# Side-chain recognition at the surface of a HIT hydrolase-like protein

A binder to the histidine triad (HIT) hydrolase-like protein from Mycoplasmatota faced a site of mixed chemistry. Aliphatic and aromatic side chains lay among acidic residues, histidines and loop backbone, so covering the nonpolar surface risked stripping water from polar groups that would then need new partners.

Target sequence: MFTNSLEKINMTTTNCVFCKIINNEIQAHVVAQNDLAIAFLDAFPVSNGHTLVIPKKHHQDFSRTPKEEMHAVTDLAQEVVKLLDRSDLNVHGYNYLSNQASIAGQEVFHFHLHIIPKYATKEGFGFKTNKVNILDLKEVMKLIKP

Starting minibinder, 71 residues: NNESMGARQARLADVYLEGLRMNARVQRQADALRARFGDTRETRAEIRRLRRQLAREQAALLREENFGGIQ

The two are predicted to dock like this:
């Protein structure tokens, strides 16, 4: 009988495609890196220049990423935007996002920040909203800070 | 769907690799067109057509494998 601990280890690092990229098991188009973070082109871009910025260590999502590594990701993200701004892509704007948990659309459970260049309103990333059961703001504040 | 989280993550790594292979194939096709016919307006237009087809094929792969477009 196999232990859940061994399967858990395989899920978090061995099977993580971004860990494989960091370890050079899968080659990616690296845009830039610093001590704690690496940026590379998304293999399935929704716009030209769609870039992922990730910590070099495996952390599941935004809220589980240590502060120093989060700072390294955001520093590197600003460097990538400067590169894209200076490029012949002629980027007109950007969307920045990170999905946390499957319900929000997270598929790779290694924290990553998307930088998605925008060239026109109907190109690249788009989103829709659906307001359901919106409470009074005072009620929401009481739930957050009782 | 009875797929474990680990199995899904491994399958996503395989899908990612296939995406990279599709990118490389189209890049080789683009390089060959430039080498044979030069960097002309006609060559650039054909390369744009190949890249639009690549985007459609990658979207289809993600749909068929039940992965979202922003992962």
């Amino acid at each position: 009988m196999f232990t859940n601990s061994l399967e858990k280890i395989n899920m978090t690092t061995t099977n993580c495609v971004f860990c494989k990229i960091i370890n050079n098991e899968i080659q990616a188009h690296v845009v830039a890196q610093n001590d704690l973070a690496i940026a590379f082109l998304d293999a399935f871009p929704v716009s030209n220049g769609h870039t992922l910025v990730i910590p070099k260590k495996h952390h599941q999502d935004f809220s589980r990423t240590p502060k120093e590594e989060m700072h390294a990701v955001t520093d590197l993200a600003q460097e990538v935007v400067k590169l894209l701004d200076r490029s012949d892509l002629n980027v007109h704007g950007y969307n920045y996002l990170s999905n946390q948990a499957s319900i929000a659309g997270q598929e790779v459970f290694h924290f990553h920040l998307h930088i998605i260049p925008k060239y026109a309103t109907k190109e690249g990333f788009g989103f829709k909203t659906n307001k359901v059961n919106i409470l009074d703001l005072k009620e929401v504040m009481k739930l957050i800070k009782p | 769907n009875n797929e474990s989280m680990g199995a899904r993550q491994a399958r996503l790594a395989d899908v990612y690799l296939e995406g990279l292979r599709m990118n490389a194939r189209v890049q080789r096709q683009a390089d060959a067109l430039r080498a044979r016919f030069g960097d002309t307006r006609e060559t650039r237009a054909e390369i744009r057509r190949l890249r639009r087809q690549l985007a459609r094929e990658q979207a289809a792969l993600l749909r068929e494998e039940n992965f979202g477009g922003i992962q």

All binding effects were estimated from computed structures, and neither was checked by experiment. The binder approached the site with two helices and a C-terminal loop. At each step, a script made one or more changes to the current lead, the best design up to that point, and the variant was compared with that lead. Changes always refer to binder residues.

## The C-terminal loop and the start of helix 1

The first step, F67N, produced a large predicted loss. The loop phenylalanine had rested against target E107, whereas the asparagine variant could not be placed reliably on the target. The ring may have covered the nonpolar stem of the glutamate or helped organize the binder's loop, although without a dependable model the cause remained uncertain.

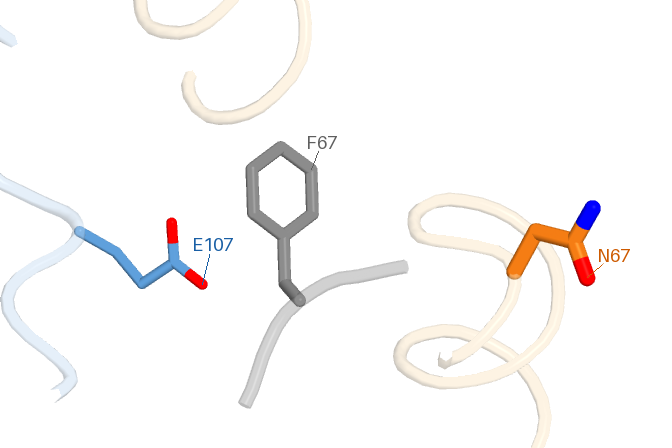
F67N beside target E107, with the variant laid onto the earlier design's pose, the old side chain in gray, the new one in orange and the target in blue. The close-ups each come from a single predicted structure, whose polar contacts are dashed; the discussion ignores those that don't recur across predictions.

M5V/G68N gave a predicted gain and became the current lead. On helix 1, valine kept methionine's contacts with target M11 and F109. In the loop, asparagine retained glycine's backbone hydrogen bond to target E107, packed against that residue, and added hydrogen bonds to it and to the backbone of target G105. The backbone of binder I70 also bonded to target N99. The new amide offered a plausible explanation, but neither change was tested alone.

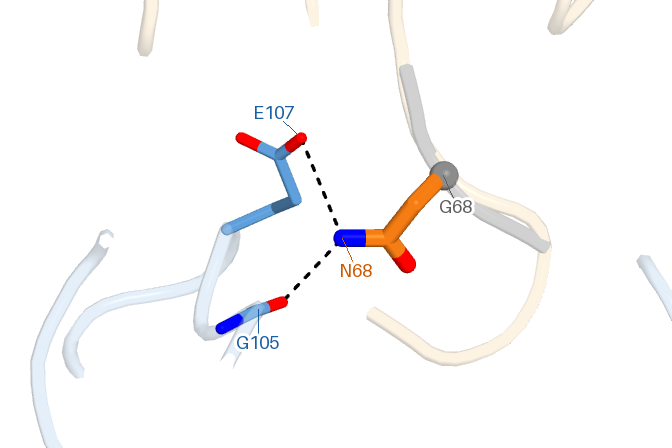
G68N with target G105 and E107.

## The binding faces of the helices

A predicted loss followed A10S/A13Y on helix 1. Serine hydrogen-bonded to target N15, which alanine had only grazed, and tyrosine extended the contacts of position 13 from target V17 and K20 to I26. Binder Y16, however, lost its packing against target F18 and F44 and its bond to the A43 backbone. The larger side chains may have shifted how the helix sat.

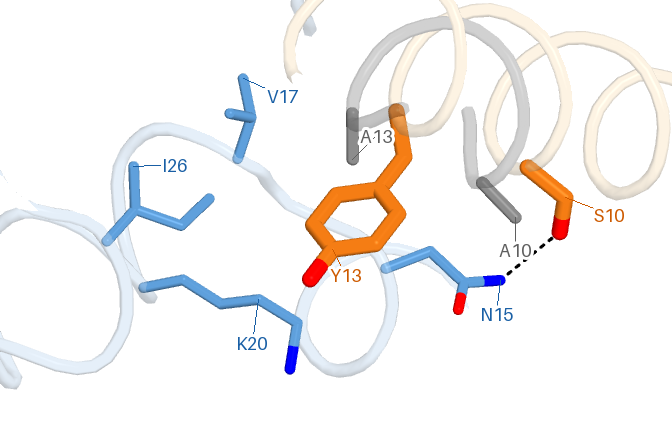
A10S/A13Y with target N15, V17, K20 and I26.

With L12W/N23V, also on helix 1, the predicted loss was large. Leucine had lain against target E107 and V108; tryptophan kept V108 but exchanged E107 for F44. Valine could not reproduce asparagine's hydrogen bond to the target A43 backbone. Despite new contacts elsewhere, binder Q9 and N68 lost their bonds to the backbones of target E107 and G105, respectively. The bulky ring, the missing amide or both could have been responsible.

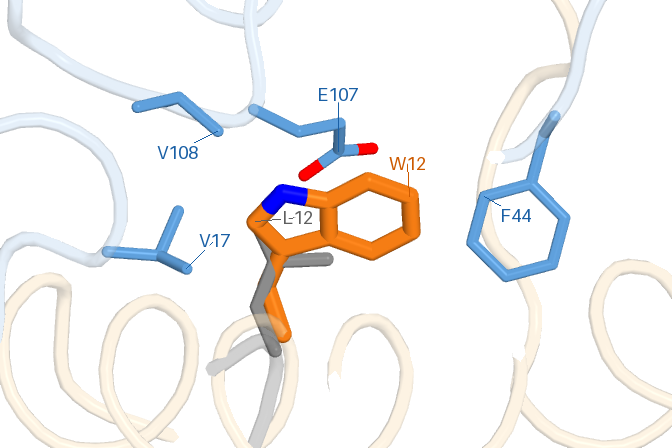
L12W with target V17, F44, E107 and V108.

L62I, on helix 2, brought a predicted loss. Both isomers touched target F44, but the binder's loop contacts shifted: N68 lost a hydrogen bond to target E107 while settling against G105, and binder I70 exchanged target F125 for L97. Moving the side-chain branch closer to the backbone may have altered the packing enough to displace the loop.

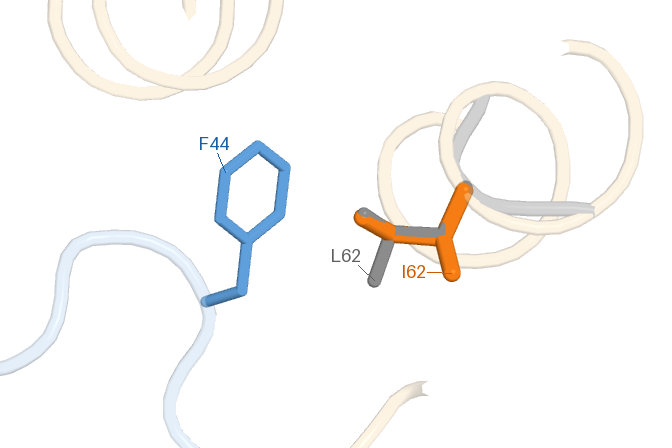
L62I with target F44.

N23I/N68R left the prediction essentially unchanged and was not retained. Isoleucine replaced the hydrogen bond to target A43 with packing against A43 and P45, while arginine kept only the backbone bond from position 68 to target E107. New nonpolar contact may have offset the lost polar bonds. Binder Y16 shed the same contacts as with A10S/A13Y but bonded to the target L41 backbone, so that disturbance did not always mean a net loss.

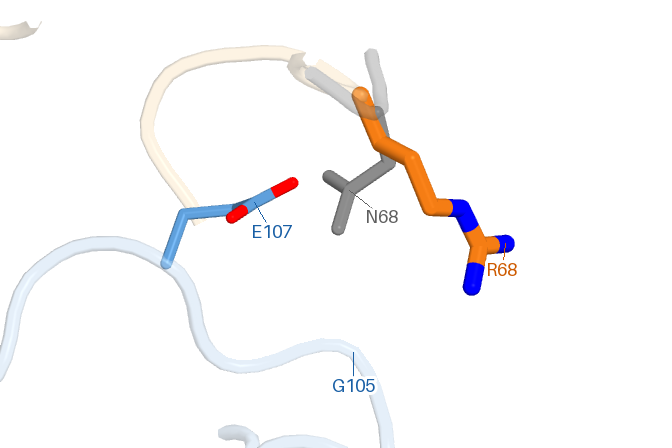
N68R with target G105 and E107.

The helix 1 change L20K led to a predicted loss. Leucine had covered target A43, whereas lysine turned toward target I26 and hydrogen-bonded to the Q27 backbone. Binder Y16 again lost its contacts with target F18 and F44 and its bond to A43. The new polar interaction apparently did not repay the removal of a hydrophobic neighbor from the alanine.

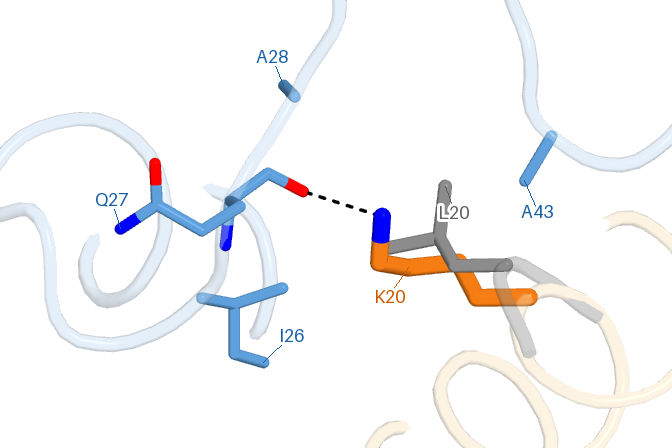
L20K with target I26, Q27, A28 and A43.

Y16W, a turn earlier on the same helix, yielded a predicted gain and was carried forward. Tryptophan preserved tyrosine's packing against target V17, F18, I21 and A43 and reached F40, D42 and L52, giving up F44 and the A43 backbone bond. Binder V15 now met target F44, and binder I70 met target L97. The larger indole probably filled this mostly hydrophobic pocket well enough to outweigh the lost hydrogen bond.

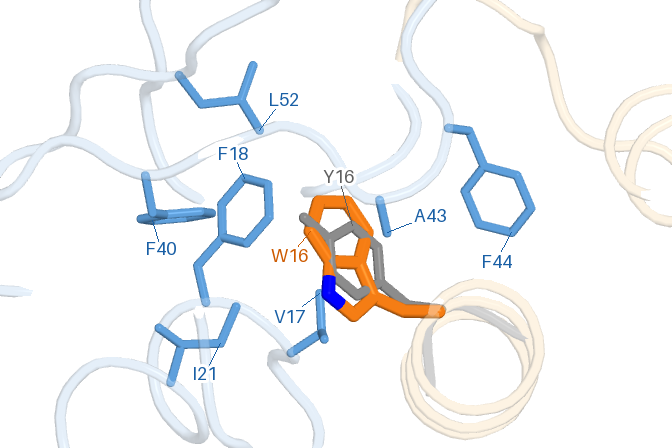
Y16W with target V17, F18, I21, F40, A43, F44 and L52.

On helix 2, Q58L/L62F resulted in a large predicted loss. Both positions still touched target F44, but leucine lacked the amide with which glutamine had bonded to the target A43 backbone. The loop also rearranged, gaining contacts with target H50, H112 and I116 while losing V46 and part of its hold on E107. An unpartnered backbone group or crowding by the new ring could have contributed; this step did not separate them.

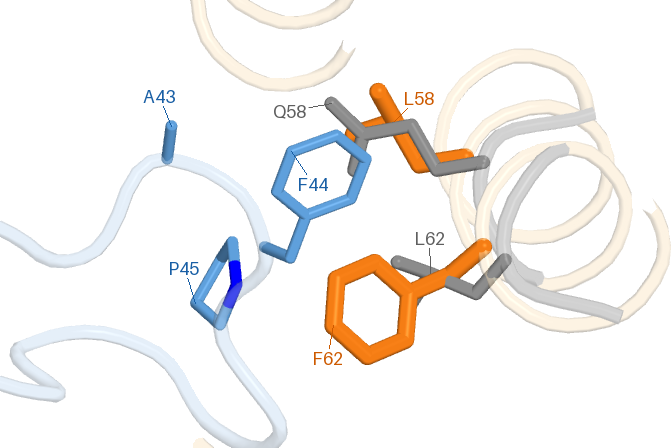
Q58L/L62F with target A43, F44 and P45.

## The C-terminus and the margins of the site

Q71L, at the binder's C-terminus, registered a predicted gain and joined the current lead. Glutamine had packed against target E107 and shared a backbone hydrogen bond with it. Leucine kept the packing, added target F44 and bonded through its backbone to target H112 instead. Although binder I70 lost its contacts with target L97 and N99, a nonpolar side chain beside the F44 ring seemed the better match.

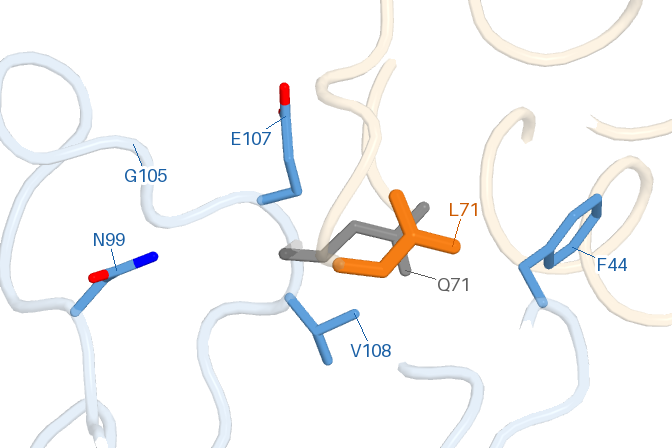
Q71L with target F44, N99, G105, E107 and V108.

L17Q, on helix 1, was predicted to be neutral and was set aside. Glutamine lay against target I26, which leucine had only brushed. The fuller contact brought no evident benefit, suggesting a peripheral position that did not need a hydrophobic residue.

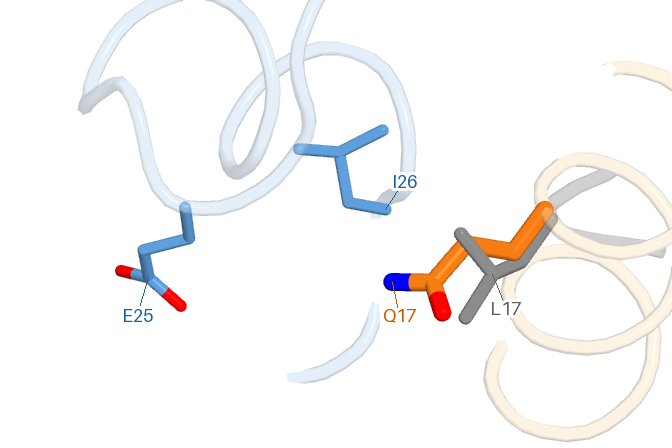
L17Q with target E25 and I26.

Neither a predicted gain nor a loss came from R48A, and the current lead stood. This helix 2 position had no persistent contact with the target as either arginine or alanine, consistent with its charge contributing little to recognition.

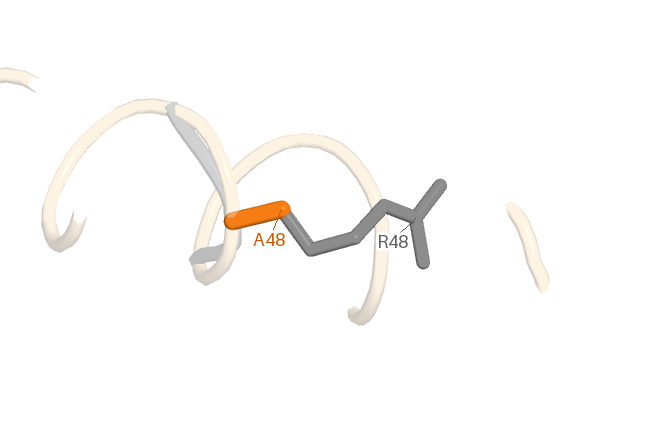
R48A, with no target residue near enough to be drawn.

G69P made no appreciable difference to the prediction and was not kept. Both glycine and proline only skimmed target F44 and V46. The loop evidently accommodated proline's restricted backbone, but acquired no new packing from it.

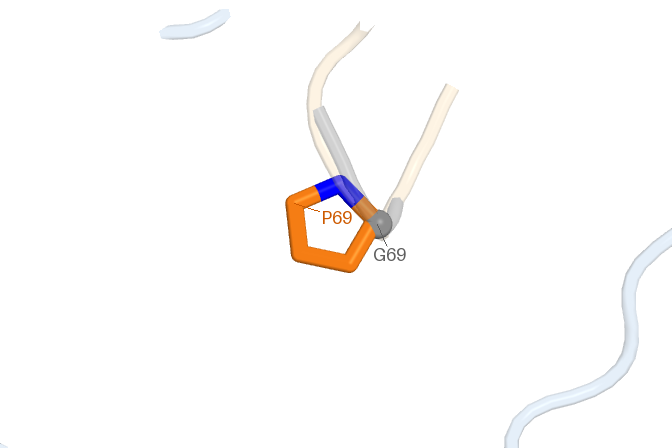
G69P, with no target residue near enough to be drawn.

The neighboring change, I70V, was neutral in the prediction, so isoleucine stayed. Valine, shorter by a carbon, lost target V46 while keeping H114 and F125. A smaller branched hydrophobe therefore appeared sufficient for this patch.

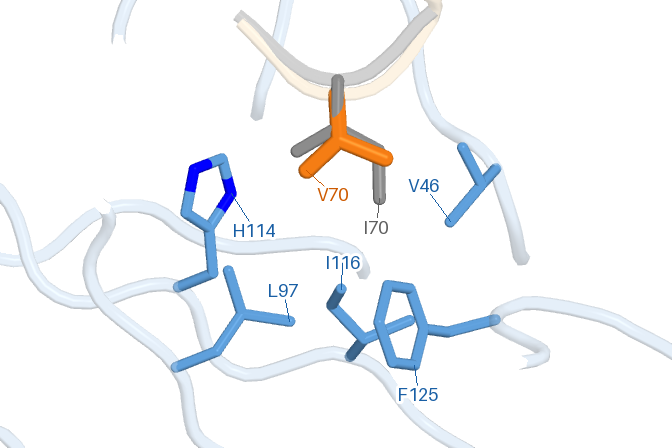
I70V with target V46, L97, H114, I116 and F125.

## Along helix 1

G6P/L17A left predicted binding about level and was not adopted. Glycine had made only glancing contact with target N15, whereas proline lay against target M11. Binder V5 and Q9 also picked up target I9 and M11, respectively. Alanine gave up leucine's marginal contact with target I26. These differences at the rim either mattered little or cancelled out.

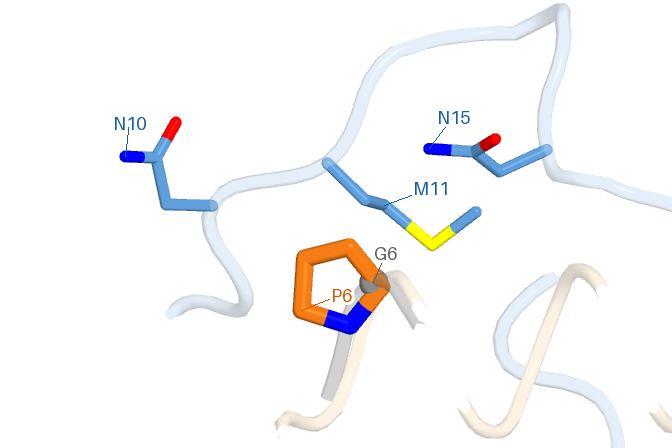
G6P with target N10, M11 and N15.

W16I incurred a predicted loss. Isoleucine touched only target V17 and F44, abandoning the indole's contacts with F18, I21, F40, D42, A43 and L52. Binder A13 also parted from target K20, although binder N23 bonded to the target A43 backbone. Hydrophobicity alone seemed insufficient without the reach and breadth of the ring.

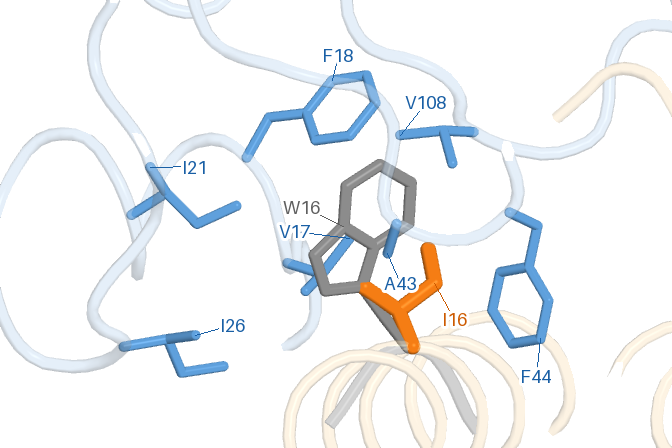
W16I with target V17, F18, I21, I26, A43, F44 and V108.

The reversion W16Y returned a predicted loss, leaving tryptophan in place. Tyrosine recovered target F44 and the A43 backbone bond, and binder N23 bonded to that backbone too, but position 16 no longer reached target F40, D42 or L52. Binder V15 also lost target F44. This supported the inference that filling the pocket was worth more than these hydrogen bonds.

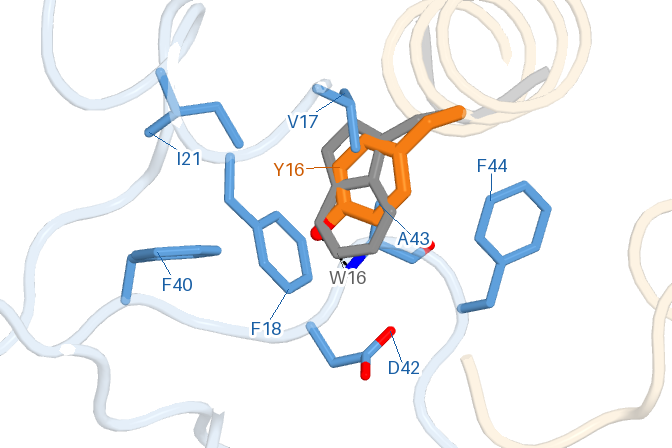
W16Y with target V17, F18, I21, F40, D42, A43 and F44.

Combined as L17Q/R48A, two earlier changes gave no clear predicted shift and did not replace the current lead. Glutamine again turned a faint contact with target I26 into a fuller one, and binder position 48, on helix 2, remained out of steady contact. The pair behaved as each change had alone.

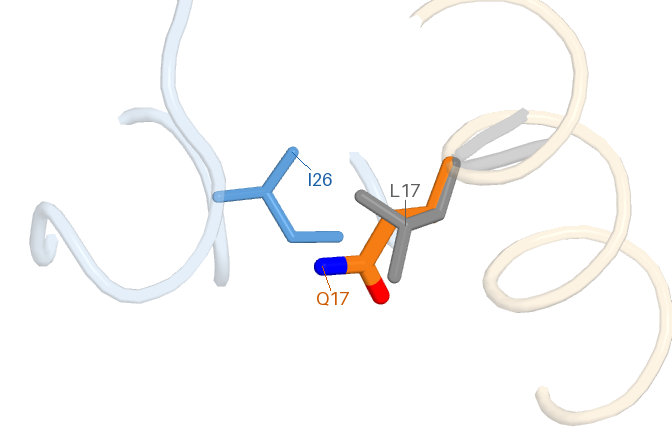
L17Q with target I26.

## What the target favored

The best design carried M5V/Y16W/G68N/Q71L. It showed a large predicted gain over the starting binder, and its interface was modeled with confidence.

Final sequence: NNESVGARQARLADVWLEGLRMNARVQRQADALRARFGDTRETRAEIRRLRRQLAREQAALLREENFNGIL

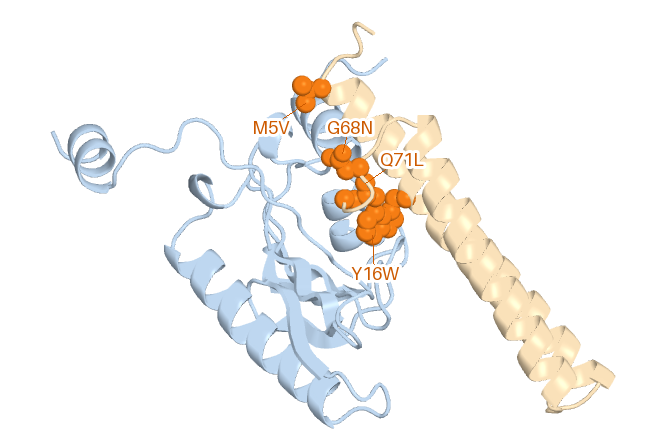
The whole final complex, with the target in pale blue, the binder in pale orange and the side chains that differ from the start as orange spheres.

The predictions favored a large aromatic residue at binder position 16, where tryptophan reached target F40 and L52 and outperformed both tyrosine and isoleucine. They also favored nonpolar cover for target A43 and F44, supplied by binder V15, L20, L61, L62 and L71, with binder Q58 offering an amide to the A43 backbone. Single changes supported leucine at positions 20, 62 and 71.

Around target E107, the preferred arrangement combined packing from binder L12, F67 and L71 with a salt bridge from R8 and hydrogen bonds from Q9 and N68. Binder R8 and Q9 were never varied, and the contribution of N68 was never isolated. Binder positions 6, 17, 48 and 69 tolerated the changes tried, and position 70 accepted isoleucine or valine.

The predictions argued against a smaller residue at binder position 16, lysine at 20, isoleucine at 62 and asparagine at 67. They also disfavored A10S/A13Y, L12W/N23V and Q58L/L62F, each of which added bulk to a helical face already in contact with the target. Extra size appeared useful where there was room to fill, provided that the surrounding packing and hydrogen bonds largely survived.